Q: The target is the transcriptional regulator MraZ from Prevotellaceae: MRFLGNIEAKIDTKGRAFLPAQFRKKLVHGEEDSLVLRQDIFERTLVLYPEPVWNDLMDELRGRLSRWDRAQQMVYRTFVSGVTYVSMDSNGRILIPRDFLETVGIKQSLRFVGMGDTIEIWACQASDSLPIMEKNEFAEALEQLMSSKDSQLE

The starting design is a 92-residue minibinder: GPLERRQARLRAIFATLYERAPPSLKERIAETERALVGDENLTVEEVVDGFVALLAAARGNEEFMMILMEALFESIHAVVLERKERAEEAAQ

Structure prediction before any mutation:
């Protein structure tokens, strides 16, 4: 499954946003009703996983952690408590919890960024009259993040 | 290729870990990065083993332990993506 694209969207007063059609069409049937939303603690962004992608990763992780190590279990438990399931309604909208929106600074609009098998959700500033500046600043930050991961090789 | 992409992802993750790490753990972070990135046949088991050692070293620093868990999850993802990419290439 491959998500590609950078798409601005509006969010309503209840916290619902349309998942872009180009991403919706890449979801496997029956799985669009069960998506996993996680807050990235490195960046001010949210990450949306199709449940099978999330389950594959959790299966790898869960099978390798020691159930006898109390510190590992406490950290694992805290990590999983910081994610939530969201579903897409019949109109193609997802409901993003208010706490998640506030943490990443999403107010009236947001940006979906396809990252291969996941979708990132970023705040889109309310600089409505100059979308090129916001897009350029956002795109440059995202591009630098991707390049920084590569260019900081030691 | 898939190996180079996985290596790049790991280097980026470890750059963030190194920046965020308490000074006492920075050398151990760098050592772990070299071991994992340098392994051309890296497995999820090896990734988890490396991060478990880091979690043990970070015991008592709950904030950094959470950063390590996030990095562990992303590192597993990088290895899984490499596997999927190689499988797609082999199916061609």
């Amino acid at each position: 499954m491959r998500f590609l694209g950078n798409i601005e969207a509006k969010i309503d007063t209840k916290g619902r946003a349309f998942l872009p059609a180009q991403f919706r069409k890449k979801l496997v049937h029956g799985e669009e009703d069960s998506l996993v939303l996680r807050q990235d603690i490195f960046e001010r962004t949210l990450v949306l996983y199709p449940e099978p992608v999330w389950n594959d990763l959790m299966d790898e992780l869960r099978g390798r952690l020691s159930r006898w190590d109390r510190a590992q279990q406490m950290v694992y438990r805290t990590f999983v408590s910081g994610v939530t399931y969201v579903s897409m309604d019949s109109n193609g909208r997802i409901l993003i919890p208010r706490d998640f929106l506030e943490t990443v600074g999403i107010k009236q609009s947001l940006r979906f960024v396809g990252m291969g098998d996941t979708i990132e959700i970023w705040a889109c500033q309310a600089s409505d009259s100059l979308p090129i500046m916001e897009k350029n600043e956002f795109a440059e930050a995202l591009e630098q993040l991707m390049s920084s991961k590569d260019s900081q090789l030691e | 290729g898939p190996l180079e992409r996985r290596q790049a992802r790991l280097r980026a993750i470890f750059a963030t870990l190194y920046e965020r790490a308490p000074p006492s753990l920075k050398e151990r972070i760098a050592e772990t990065e070299r071991a994992l990135v340098g392994d051309e046949n890296l497995t999820v088991e090896e990734v988890v083993d490396g991060f478990v050692a880091l979690l043990a070293a970070a015991r008592g620093n709950e904030e950094f332990m959470m950063i390590l868990m996030e990095a562990l999850f992303e590192s597993i993802h990088a290895v899984v993506l490499e596997r999927k990419e190689r499988a797609e290439e082999a199916a061609q």

Where do they meet?

A: Binder helix 4 covers a hydrophobic patch that includes target L57, L61, V75 and F79, bordered by target R38, D40, F42 and D117. Binder helix 3 lies against target E60, R64 and Q72. Every structure and outcome here is computed rather than measured.

Q: Binder V80, in helix 4, rests on target L57. Is V80F expected to be affinity-enhancing or affinity-reducing?

A: Expected to be neither, so the parent sequence stays. The ring also reaches target D56 and E60, but binder R83 loses its salt bridge to E60, perhaps cancelling any gain.

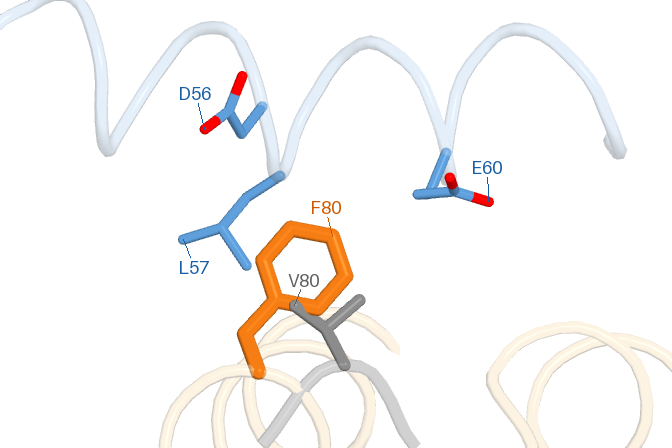
V80F, with the old side chain gray, the new one orange and target D56, L57 and E60 blue. Only one of the repeated predictions is pictured each time, with dashes for its possible hydrogen bonds; only those that persist from model to model count as bonds in the text.

Q: Binder K84, in helix 4, grazes target D56 and D117. Does K84N compromise recognition of the target?

A: No, predicted recognition improves, and K84N enters the parent sequence. Asparagine makes no stable contact, though binder L81 now meets target D117. Any benefit seems indirect.

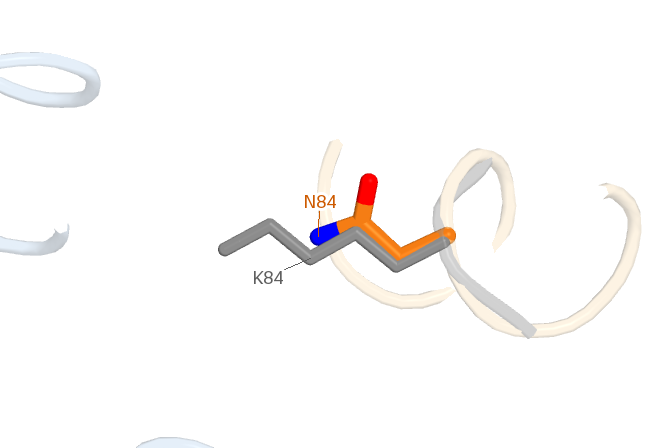
K84N, with the old binder overlaid on the new pose.

Q: Binder I67, in helix 4, touches target I41. Would I67L make the binder better?

A: Probably not; it looks unchanged, and I67 stays. Leucine touches target F42 instead, apparently an even hydrophobic trade.

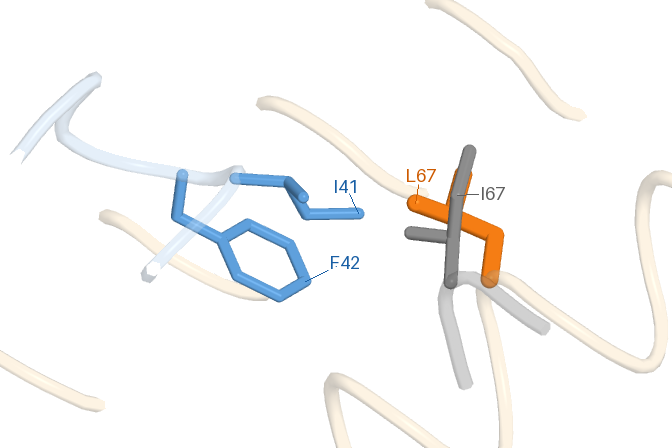
I67L beside target I41 and F42.

Q: In helix 4, binder L72 contacts target L61, while binder E74 pairs with target R38, touches F42 and lies near D40. True or false: L72Y/E74W would boost affinity.

A: False; predicted affinity goes down, and the mutant is dropped. Tyrosine hydrogen-bonds to the backbone of target L61 and reaches L65, while tryptophan lies against target D40 and V47. Added bulk or the lost salt bridge may be responsible, but neither edit can be blamed alone.

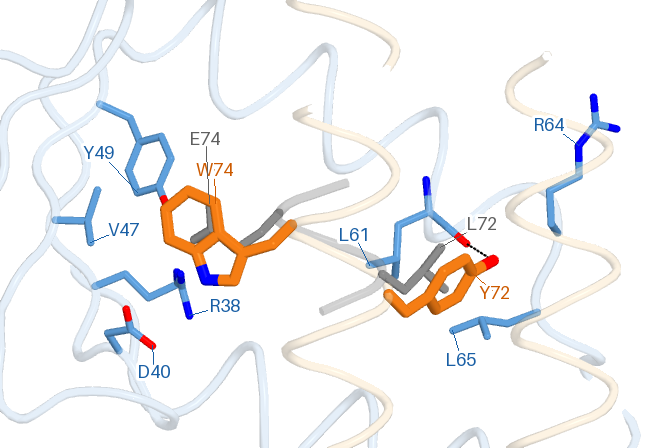
L72Y/E74W among target R38, D40, V47, L61 and L65.

Q: Binder V52, in helix 3, only brushes target Q72. Is V52K expected to enhance or reduce affinity?

A: Expected to enhance it, so V52K joins the parent sequence. Lysine lies along target Q72 and hydrogen-bonds to the backbone of target R64. Its length and amino group likely supply a polar contact that valine cannot.

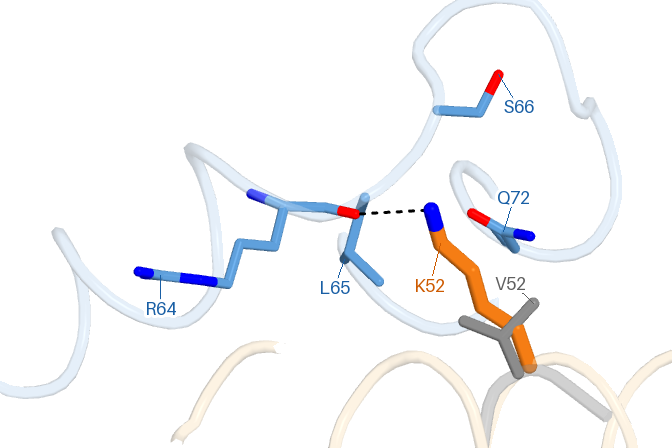
V52K with target R64, L65, S66 and Q72.

Q: Binder R83, in helix 4, forms a salt bridge with target E60. Does R83V compromise recognition?

A: No, predicted recognition is unaffected, and R83 stays. Valine makes no lasting contact, while binder K52 shifts away from target R64 and, with binder L55, meets target W68. The bridge may be dispensable, or the rearrangement may compensate.

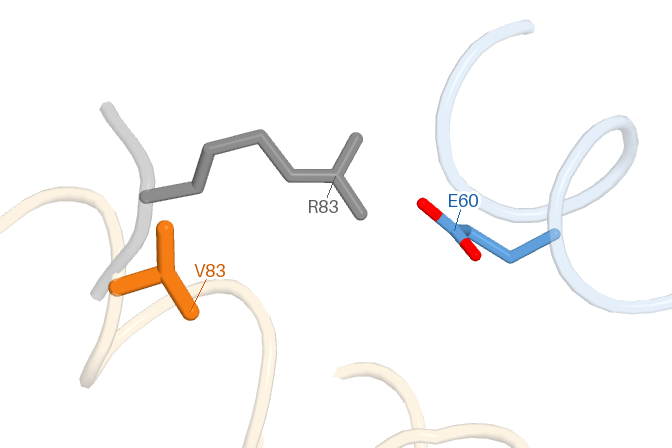
R83V near target E60.

Q: Binder N84 has no regular partner on the target. Would restoring lysine with N84K make the binder better?

A: Probably not; it looks unchanged, so N84 stays. Lysine now forms a salt bridge with target D117, to no evident benefit. Asparagine's earlier advantage may therefore depend on the surrounding sequence.

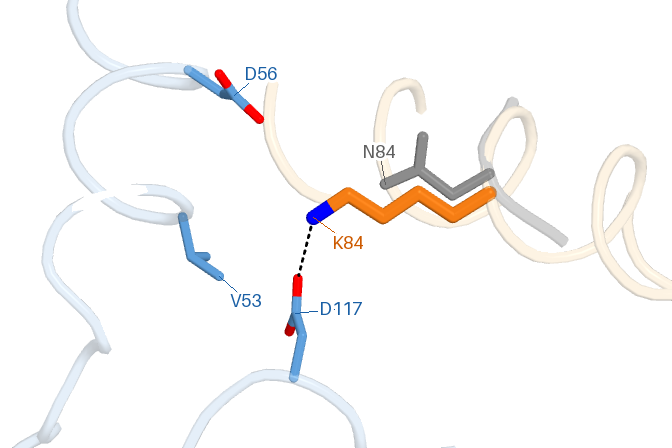
N84K near target V53, D56 and D117, with the old binder overlaid on the new pose.

Q: Binder F73, in helix 4, nestles among target R38, Y49, W54, L57, M58 and F79. True or false: F73Y would boost affinity.

A: False; predicted affinity falls sharply, and F73 stays. The mutant cannot be placed reliably on the target, so its contacts are unknown. This largely hydrophobic pocket plausibly lacks the room or a hydrogen-bond partner for the added hydroxyl.

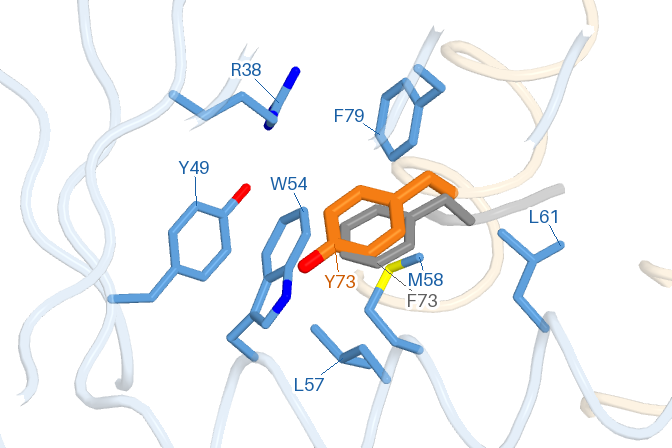
F73Y with target R38, Y49, W54, L57, M58, L61 and F79.

Q: Binder V44, in helix 3, touches target E60 and R64. Binder E74 pairs with target R38 but sits near the like-charged D40. Is V44H/E74K expected to enhance or reduce affinity?

A: Expected to enhance it, and both edits enter the parent sequence. Histidine hydrogen-bonds to target R64; lysine forms a salt bridge with target D40 and touches F42. Binder R20 also bonds to the backbone of target I41, and binder E45 pairs with target R64. Turning repulsion into attraction at D40 is a plausible reason, though this mutant alone cannot separate the edits.

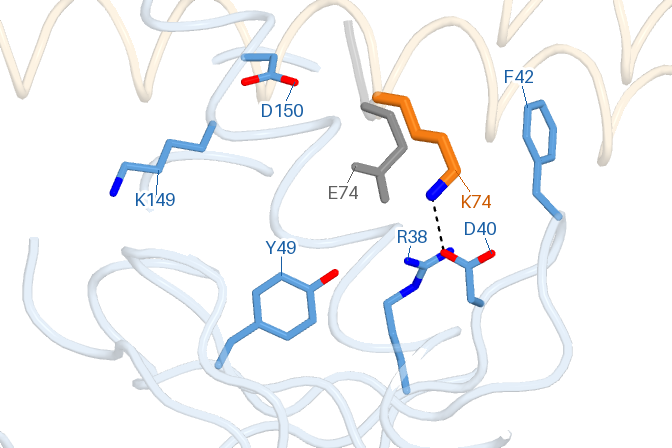
E74K with target R38, D40, F42 and Y49.

Q: Binder A56, in helix 3, has no consistent target contact. Does A56S compromise recognition?

A: No, modelled recognition is unaffected, and A56 stays. Serine only skims target D69, probably too lightly to matter.

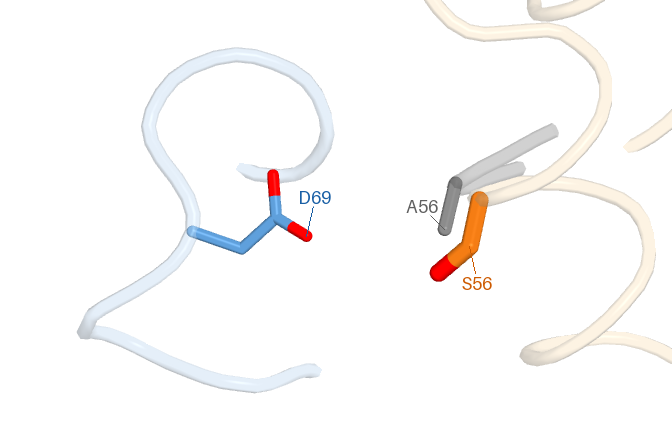
A56S near target D69.

Q: Binder H44 hydrogen-bonds to target R64. Would reverting it with H44V make the binder better?

A: Probably not; it looks unchanged, and H44 stays. Valine again rests on target E60 and R64. Since histidine can go without apparent cost, E74K likely supplies most of the pair's gain.

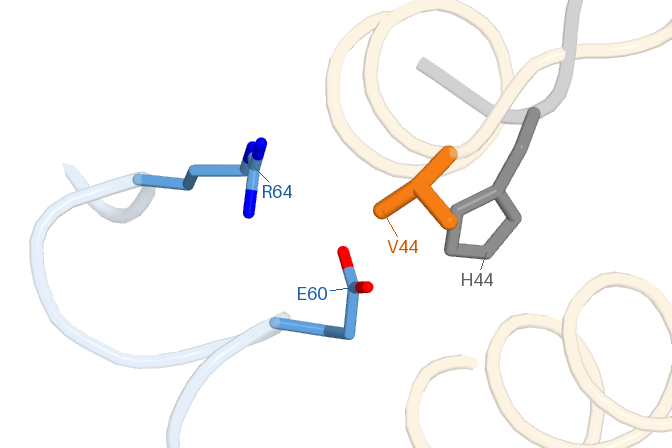
H44V beside target E60 and R64, with the old binder overlaid on the new pose.

Q: Binder V48, in helix 3, touches target R64, and binder I76, in helix 4, touches target E60, L61 and R64. True or false: V48D/I76M would boost affinity.

A: False; predicted affinity stays level, and neither edit is kept. Methionine additionally reaches target L57. Aspartate gains a salt bridge to target R64 as binder E45 loses its own, so the arginine may simply swap partners.

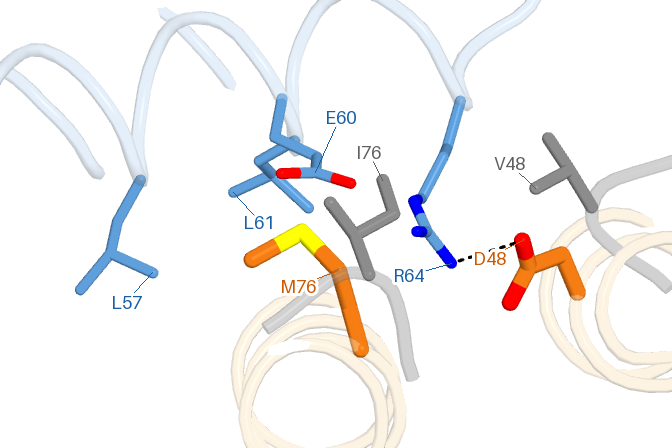
V48D/I76M with target L57, E60, L61 and R64.

Q: Binder E45, in helix 3, pairs with target R64. Is E45D expected to enhance or reduce affinity?

A: Expected to do neither, so E45 stays. The shorter acid keeps the salt bridge, suggesting that either length serves.

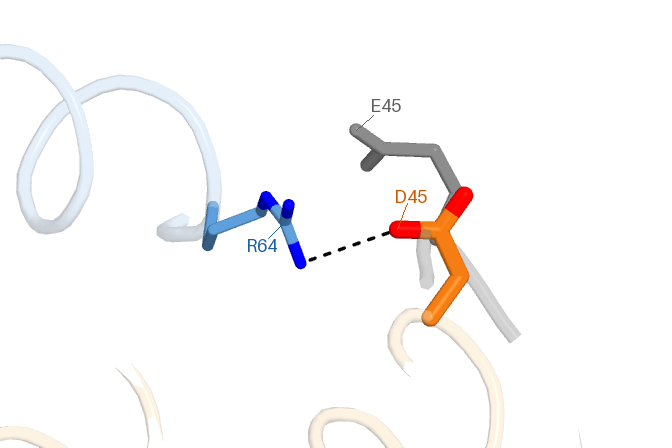
E45D beside target R64.

Q: Binder H77, in helix 4, lies against target L57 and hydrogen-bonds to target D117. Does H77Y compromise recognition?

A: Yes, predicted recognition is compromised, and H77 stays. Tyrosine touches target L57 and T118 but loses the bond to D117. Its longer side chain probably puts the polar group out of position.

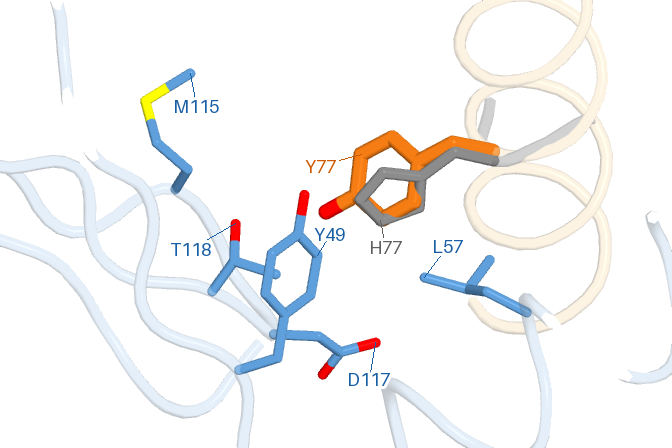
H77Y among target Y49, L57, M115, D117 and T118.

Q: Binder H44 still hydrogen-bonds to target R64. Would H44E make the binder better?

A: Probably not; it looks unchanged, and H44 stays. Despite its opposite charge, glutamate hardly reaches target R64, and binder E45 loses its bridge there. Position 44 seems tolerant.

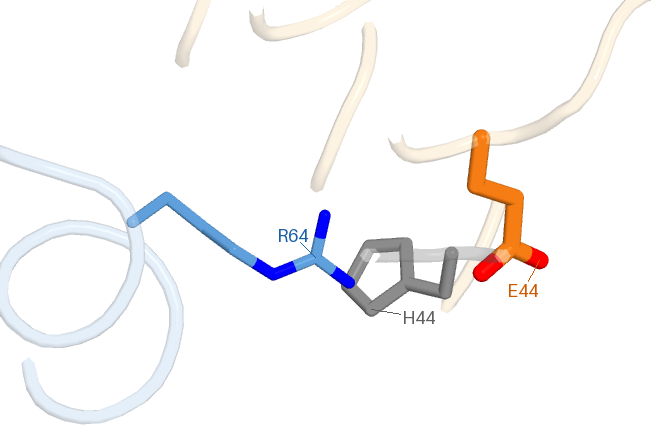
H44E near target R64.

Q: Which design comes out best overall?

A: The one carrying V44H/V52K/E74K/K84N, predicted to be far better than the start, with a confidently modelled interface: GPLERRQARLRAIFATLYERAPPSLKERIAETERALVGDENLTHEEVVDGFKALLAAARGNEEFMMILMEALFKSIHAVVLERNERAEEAAQ

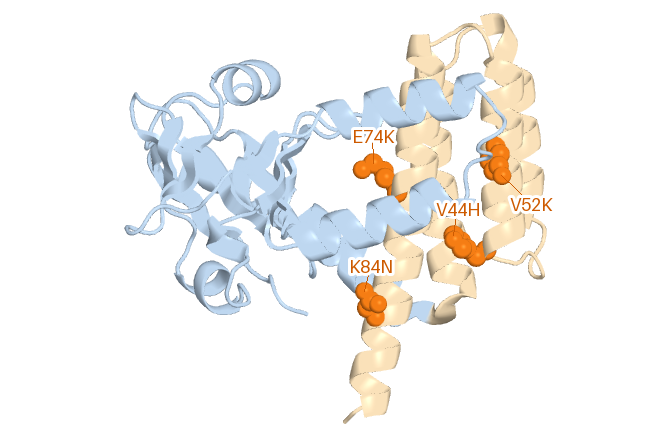
The final complex, with the target pale blue, the binder pale orange and side chains that differ from the start as orange spheres.

Q: What does this target want from a binder?

A: The predictions favor a hydrophobic face on helix 4, centered on phenylalanine at binder position 73 in the pocket lined by target Y49, W54, L57, M58 and F79. Binder M65, M66, M69, L72 and I76 extend that face, though no mutant isolates their contributions.

Around it, they favor well-placed polar groups: histidine at binder 77 for target D117, lysine at 52 for the backbone of target R64, and probably lysine at 74 for target D40. Asparagine at 84 is a less certain preference. Binder positions 44, 45, 56, 67, 80 and 83 tolerate the alternatives tried, and a new salt bridge does not by itself ensure a predicted gain.

They disfavor tyrosine at binder 73 above all, and also tyrosine at 77 and the bulky L72Y/E74W combination.